# Shaping an antibody to the helical face of a PIN domain

The surface this antibody Fv covers is mostly helical, a face of a PIN domain-containing protein from Verrucomicrobiota where aromatic side chains lie among charged and polar ones. Every structure and outcome here is computed, and none comes from an experiment.

Target sequence: MVCVIDTNVLLSGLRSRQGASFQLIEHASRGRLVPVVTVPLVLEYEDVLSRPGLLPHLTASDIRGFIDWWVSMAQVHAIHLLWRPHLPDPKDDMMLEAALAAGSCTIVTFNLRHFRGSRSLGITAITPQTCLQKILHRL

Starting antibody: VH: EVQLVESGGGLVKPGGSLKLSCAASGFTYSSHIYSWVRQTPEKRLEWVAMILVFLGEEYYPDSVKGRFTISRDNAKNTLYLQMSSLRSEDTAMYYCARYKSSGILAYWGQGTLVTVSA VL: DIQMTQSPASQSASLGESVTITCLASQTLNDKLAWYQQKPGKSPQLLIYAADKLYDGVPSRFSGSGSGTKFSFKISSLQAEDFVSYYCQQYKAIPGTFGGGTKLEIK

In silico complex, binder last:
Amino acid sequence: MVCVIDTNVLLSGLRSRQGASFQLIEHASRGRLVPVVTVPLVLEYEDVLSRPGLLPHLTASDIRGFIDWWVSMAQVHAIHLLWRPHLPDPKDDMMLEAALAAGSCTIVTFNLRHFRGSRSLGITAITPQTCLQKILHRL
Amino acid sequence: EVQLVESGGGLVKPGGSLKLSCAASGFTYSSHIYSWVRQTPEKRLEWVAMILVFLGEEYYPDSVKGRFTISRDNAKNTLYLQMSSLRSEDTAMYYCARYKSSGILAYWGQGTLVTVSA
Amino acid sequence: DIQMTQSPASQSASLGESVTITCLASQTLNDKLAWYQQKPGKSPQLLIYAADKLYDGVPSRFSGSGSGTKFSFKISSLQAEDFVSYYCQQYKAIPGTFGGGTKLEIK
């Protein structure tokens, strides 16, 4: 399954081994989920995941190691020059741009409301729980 | 300069145990993906354990699951492979290896030989 | 697990010739394939990553190509030190599985 992963989904998965977000990270290690990234999205991951107090059990080196590993498994796509923001939050535009660059793949997020406008571009947003159920049905 | 040095190999009887060590030095990064890879007498390369330190996850193939345990001492920057219930088919050169940031095994130790023979 | 089929298992060649080794994957790797060289008594050493990118310090006579499920590794103008063993490895998914190896022998 090829998808763009919201930064907050990665954050949730790294904070707790319980729940769908962590299981998605594990399924990515097995090749069952293929992340999509772009340079801006990776920079967002570095910025957010490195913020003090968010992941107190991980060192800065651990966080850098995780991001490098995530990128190593991912499809890396270049940003198209013709992309224009459609969403109120510029951070959501980064995920939408990544999904478009990958040929309109799915976005995995807790914030489905933020991506209702993306349906006009052929892009669907789903929760981590829904994504996990889709992966498990293919097994 | 990156260096990985394995130790703890030797001759052991079937059903026996060994603990392998891999001392790491020269890294500017303290947490990464580490793996044990063995090379059989037939020259096949086989993955036998992996640890994703940032997830706290350990992975094993079915051939060694329940018999081998990978672990790490962060203070000593040392990787371990605890092997038990050893079988003749476990005879191999055991390498520790570290992934570079691109997800490839760029750093390998010299290996330590494990021989399981009656 | 992703199965890797490497061929040939052995190959003879002369100094200055070129050789090609192939790996087939049981599922698409995109470009997540590496090639290693192993000299007798030594550990494997990385030559090529991302299917076609030379690792630092690797001579340009080594090259890689392919994507998806079929990958090739080529040595141009064989040198005496090149008559050793070579392995491919997929790193798309855990476990990172290896090809069966190719031993290159001098005629």

Antibody residues are marked HC (heavy chain) or LC (light chain) and numbered sequentially along each chain. Unmarked residues belong to the target. Each candidate is compared with the parent sequence, the best design up to that point.

## The light-chain edge

LC Lys92, in CDR-L3, only grazes Val34 and Met73. What does LC Lys92→Phe do?

It is predicted to improve binding and enters the parent sequence. The ring rests against Gly31 and Val34, a nonpolar patch that probably suits it better than a flexible, charged lysine.

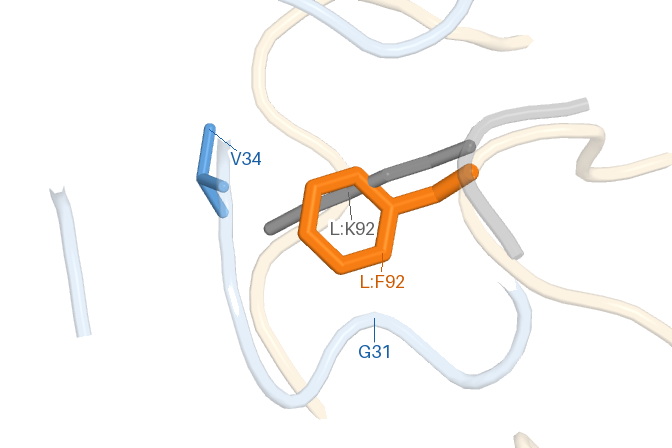
LC Lys92→Phe beside Gly31 and Val34, with the old side chain gray, the new one orange and target residues blue. Throughout, dashed lines are the polar contacts of just the one model drawn; the text follows the consensus of the predictions, so the two can differ.

## The heavy chain along the helices

HC Tyr29 lies against Ser61, while HC Phe54, in CDR-H2, nestles among Asp62, Gly65, Phe66 and Trp69. How does HC Tyr29→Asp + HC Phe54→Tyr fare?

The pair is predicted to be severely damaging and is dropped. No reliable binding arrangement emerges. A hydroxyl may fit poorly in the aromatic pocket, or the aspartate may be repelled by the acidic surface, but the two effects cannot be separated.

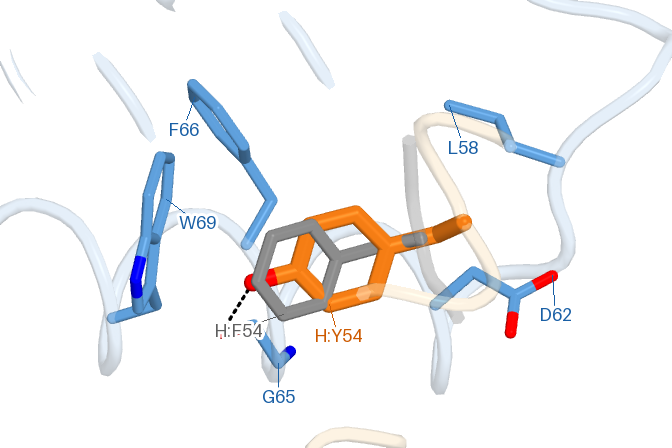
HC Phe54→Tyr with Leu58, Asp62, Gly65, Phe66 and Trp69.

In CDR-H1, HC Thr28 has no lasting target contact and HC Ser30 brushes Ser61. What follows from HC Thr28→Ser + HC Ser30→Glu?

Predicted binding improves, and both mutations are kept. HC Glu30 hydrogen-bonds to Ser61, while HC Ser28 stays clear of the target and LC Ile94 loses its packing against Ser29. The glutamate's longer reach may help, though neither mutation is tested alone.

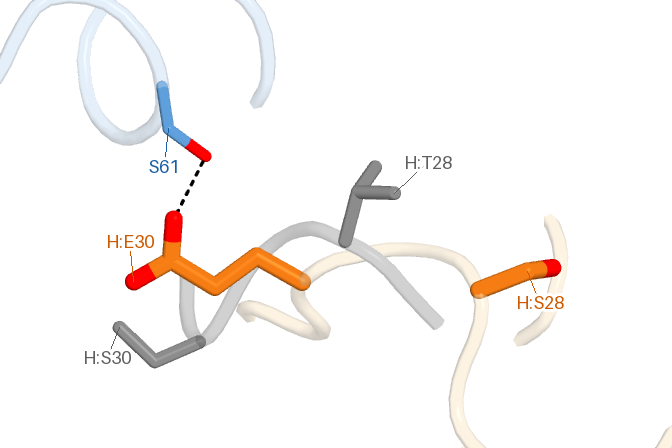
HC Thr28→Ser + HC Ser30→Glu, shown with Ser61.

HC Phe54 sits against Gly65, Phe66 and Trp69. HC Glu57 forms a salt bridge with Arg17 and leans on Phe22, but also lies near the like-charged Glu26. What happens with HC Phe54→His + HC Glu57→Gln?

This candidate is predicted to impair binding greatly, so the parent sequence stands. The complex cannot be modelled with confidence. Histidine is more polar than phenylalanine, and glutamine gives up the salt bridge along with the repulsion; either change could be responsible.

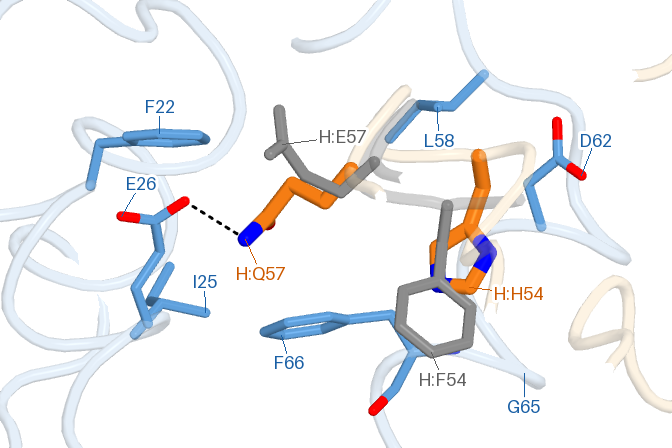
HC Phe54→His + HC Glu57→Gln amid target residues including Phe22, Glu26, Gly65 and Phe66.

## The CDR3 loops and their neighbours

HC Ser102 lightly touches Ser72. LC Ile94 makes a backbone-to-backbone hydrogen bond with Ser29 and another backbone bond with Arg30. What comes of shortening both, with HC Ser102→Gly + LC Ile94→Val?

Together they are predicted to be advantageous and are carried forward. HC Gly102 skims Asp68, Trp69 and Ser72, while LC Val94 keeps the bond to Ser29 and also packs against it. Elsewhere, new hydrogen bonds link HC His32 to Asp62 and HC Tyr59 to Ser29. Smaller residues may let the loops settle closer, although the credit cannot be divided.

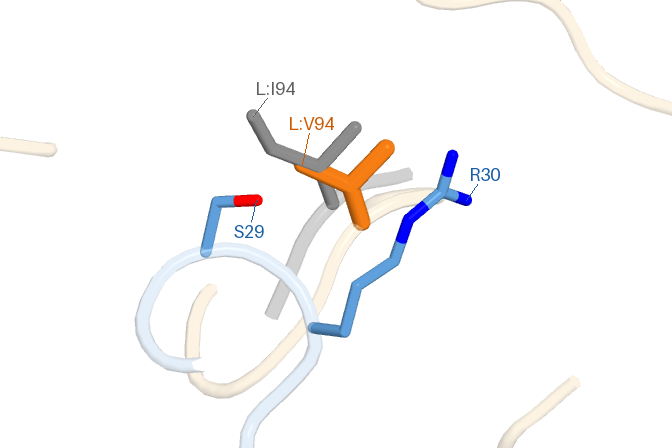
LC Ile94→Val next to Ser29 and Arg30.

HC Gly56 makes glancing contact with Arg17, and LC Phe92 covers Gly31 and Val34. Does HC Gly56→Ala + LC Phe92→Val change anything?

The pair is predicted to be tolerated, with no clear gain, and is not adopted. HC Ala56 still only brushes Arg17. LC Val92 trades the ring's contacts for a faint one with Met73, and LC Val94 stops packing against Ser29. The ring thus seems dispensable here, unless the alanine offsets its loss.

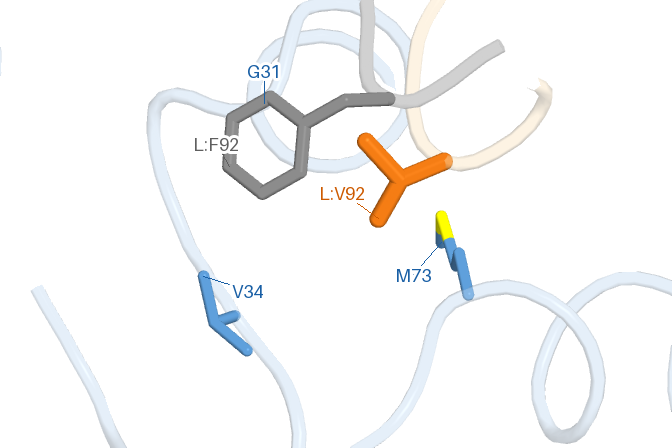
LC Phe92→Val with Gly31, Val34 and Met73.

HC Phe54 meets Gly65, Phe66 and Trp69, and LC Phe92 meets Gly31 and Val34. Can leucine stand in for both, as HC Phe54→Leu + LC Phe92→Leu?

The predicted damage is large, and the candidate is set aside with no dependable placement on the target. Since LC position 92 has accepted lysine and valine, suspicion falls on HC position 54, where leucine may not match the flat ring's fit. This remains an inference.

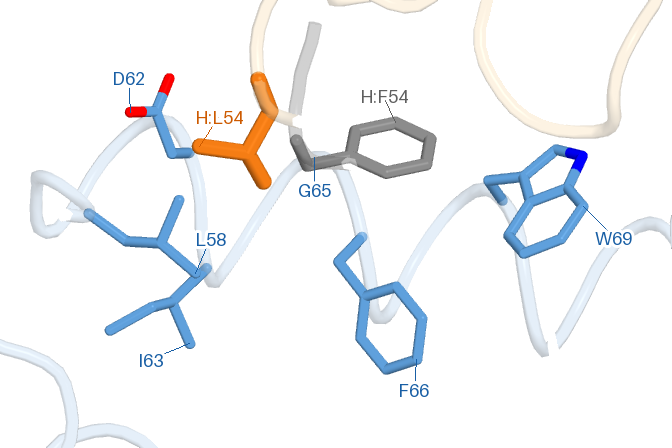
HC Phe54→Leu laid onto the earlier design's pose, with target residues including Gly65, Phe66 and Trp69.

LC Ala93 rests against Arg30. How much does its methyl group matter, as tested by LC Ala93→Gly?

This mutation alone is predicted to impair binding severely and is discarded. The antibody no longer finds a convincing position. Glycine removes the side chain's contact and probably loosens the backbone right beside the bond from LC Val94 to Ser29.

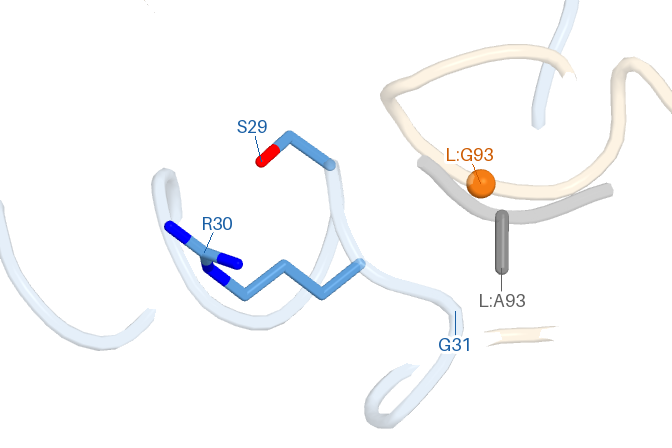
LC Ala93→Gly beside Ser29, Arg30 and Gly31.

HC Glu30 hydrogen-bonds to Ser61 but sits near the acidic Asp62, while HC Ser101 just reaches Asp68. What is the effect of HC Glu30→Ser + HC Ser101→Gly?

Binding is predicted to weaken, and the parent sequence is retained. HC Ser30 still bonds to Ser61, and HC Gly101 still grazes Asp68. However, HC His32 loses its hydrogen bond to the Ser61 backbone and its packing against Ser61 and Gly65. A shift in CDR-H1, caused by either mutation, may outweigh the relief from charge repulsion.

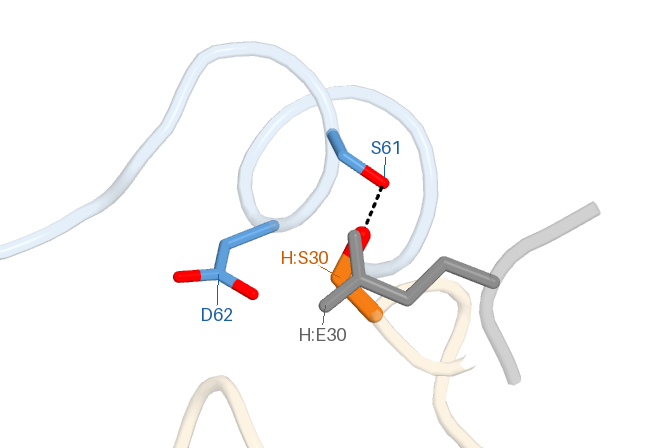
HC Glu30→Ser near Ser61 and Asp62.

HC Ser101 has only that slight contact with Asp68. What does HC Ser101→Ala do by itself?

It is predicted to be damaging and is not kept. The alanine has no persistent target contact. A hydroxyl may be useful beside the aspartate, but so faint a contact explains little.

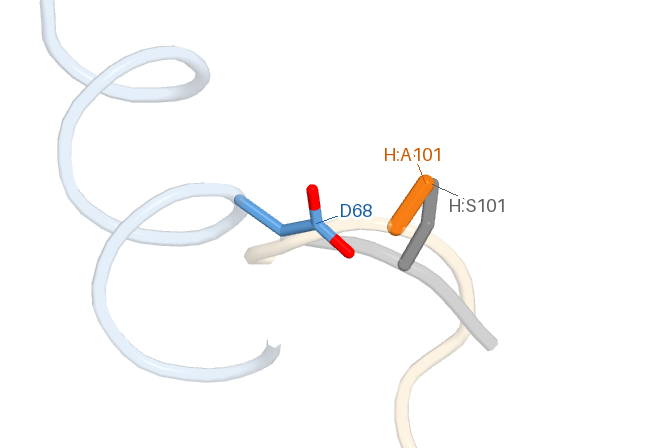
HC Ser101→Ala beside Asp68.

LC Gly96 makes no regular contact with the target. Can LC Gly96→Leu make a difference?

The leucine is predicted to improve binding and joins the parent sequence, although it too stays off the target. HC Glu57 gains packing against Glu26, LC Val94 shifts its packing from Ser29 to Arg30, and HC Tyr59 loses its packing against Arg30. The effect looks indirect: leucine may brace CDR-L3 or fill space between the antibody chains.

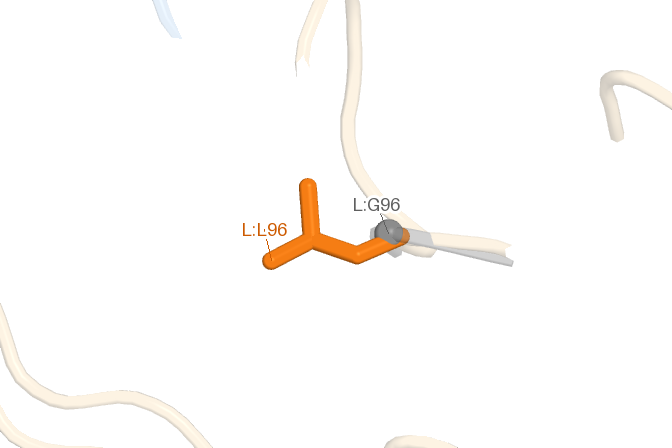
LC Gly96→Leu, with no target residue close enough to draw.

## Around the rim of the heavy chain

HC Ser31 has no stable target contact, while HC Ser101 now presses against Asp68. Where does HC Ser31→Gly + HC Ser101→Ala lead?

Predicted binding is about the same, so neither mutation is adopted. HC Gly31 stays out of contact, HC Ala101 skims Asp68, and HC Glu30 is no longer close to Asp62. Alanine's earlier cost evidently depends on context, and either LC Leu96 or HC Gly31 could be masking it.

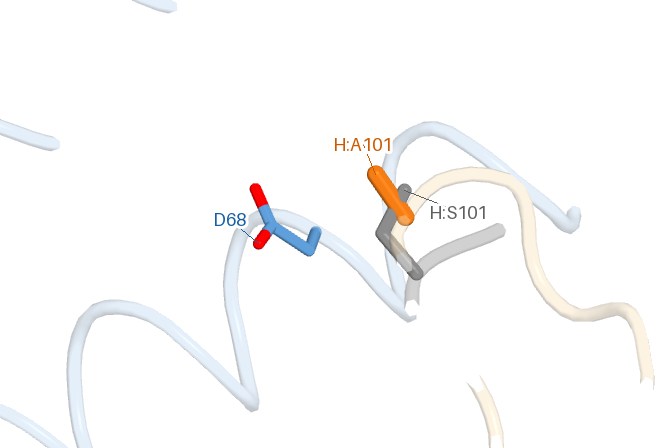
HC Ser101→Ala, shown with Asp68.

HC Ser31 sits clear of the target, and HC Gly56 only brushes Arg17. What about HC Ser31→Gly + HC Gly56→Asn?

These mutations are predicted to be tolerated without benefit, leaving the parent sequence unchanged. HC Gly31 remains apart from the target, HC Asn56 makes a backbone hydrogen bond with Arg17, and HC Tyr59 regains its packing against Arg30. The new bond may add little because HC Leu55 and HC Glu57 already engage that arginine.

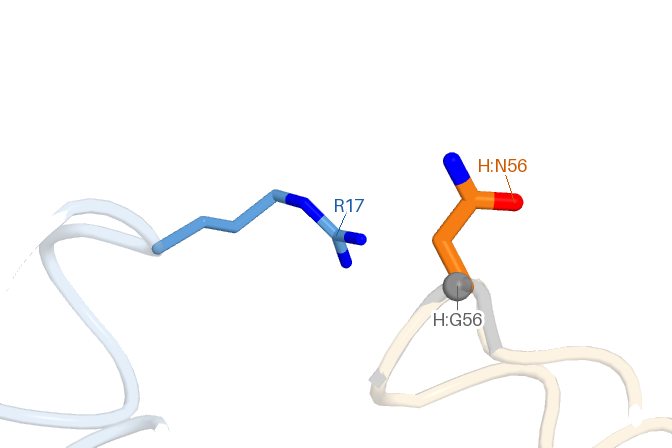
HC Gly56→Asn beside Arg17.

With no steady contact for HC Ser31 to lose, how does HC Ser31→Gly fare alone?

It is predicted to be neutral and is not carried forward. The glycine makes no steady contact either, consistent with a position that contributes little to the interface.

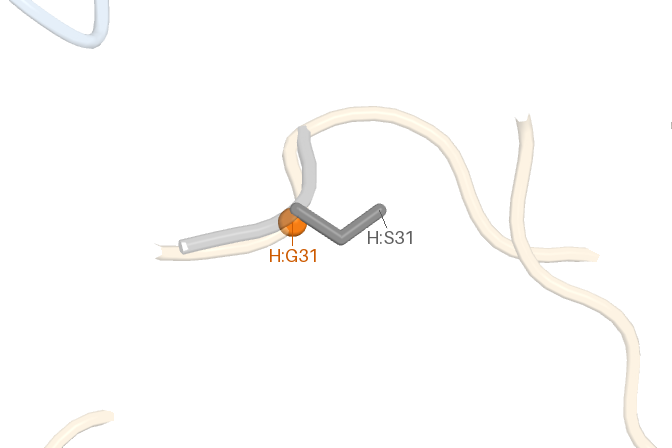
HC Ser31→Gly, with no target residue near enough to show.

## The whole interface

The best design carries HC Thr28→Ser + HC Ser30→Glu + HC Ser102→Gly + LC Lys92→Phe + LC Ile94→Val + LC Gly96→Leu. It is predicted to bind far better than the starting antibody, and its interface is modelled with confidence.

Final antibody: VH: EVQLVESGGGLVKPGGSLKLSCAASGFSYESHIYSWVRQTPEKRLEWVAMILVFLGEEYYPDSVKGRFTISRDNAKNTLYLQMSSLRSEDTAMYYCARYKSGGILAYWGQGTLVTVSA VL: DIQMTQSPASQSASLGESVTITCLASQTLNDKLAWYQQKPGKSPQLLIYAADKLYDGVPSRFSGSGSGTKFSFKISSLQAEDFVSYYCQQYFAVPLTFGGGTKLEIK

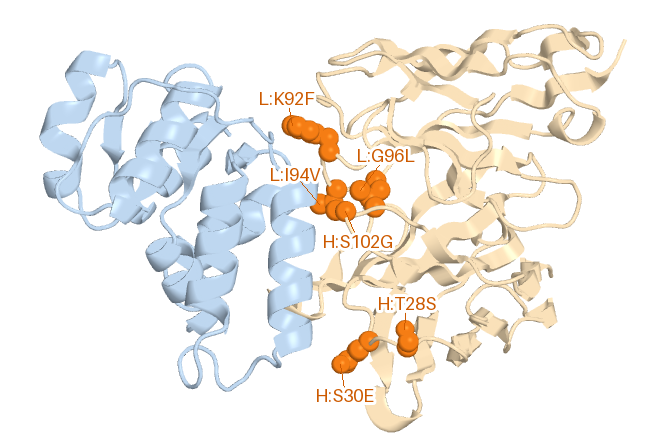
The final complex, with the target pale blue, the antibody pale orange and side chains that differ from the start as orange spheres.

The predictions favor a nonpolar centre around Trp69, built from HC Ile33, HC Leu52, HC Phe54 and HC Leu55. Polar contacts surround it: HC Glu57 pairs with Arg17, HC His32 bonds to Ser61, HC Tyr59 to Glu26 and Ser29, and LC Lys32 to the backbone of Ser72 and Ala74.

In CDR-L3, they favor alanine at LC 93 against Arg30, a backbone bond from LC Val94 to Ser29, and leucine at LC 96 despite its lack of target contact. Phenylalanine is preferred to lysine at LC 92, though valine may serve. HC Glu30 and HC Gly102 belong to favorable pairs, serine is the safer choice at HC 101, and HC 31 and HC 56 appear to allow some variation.

Above all, the predictions argue against glycine at LC 93 and against replacing HC Phe54. Tyrosine, histidine and leucine there each accompany a large predicted loss, though always alongside a second mutation, so HC Tyr29 and HC Glu57 are also best preserved.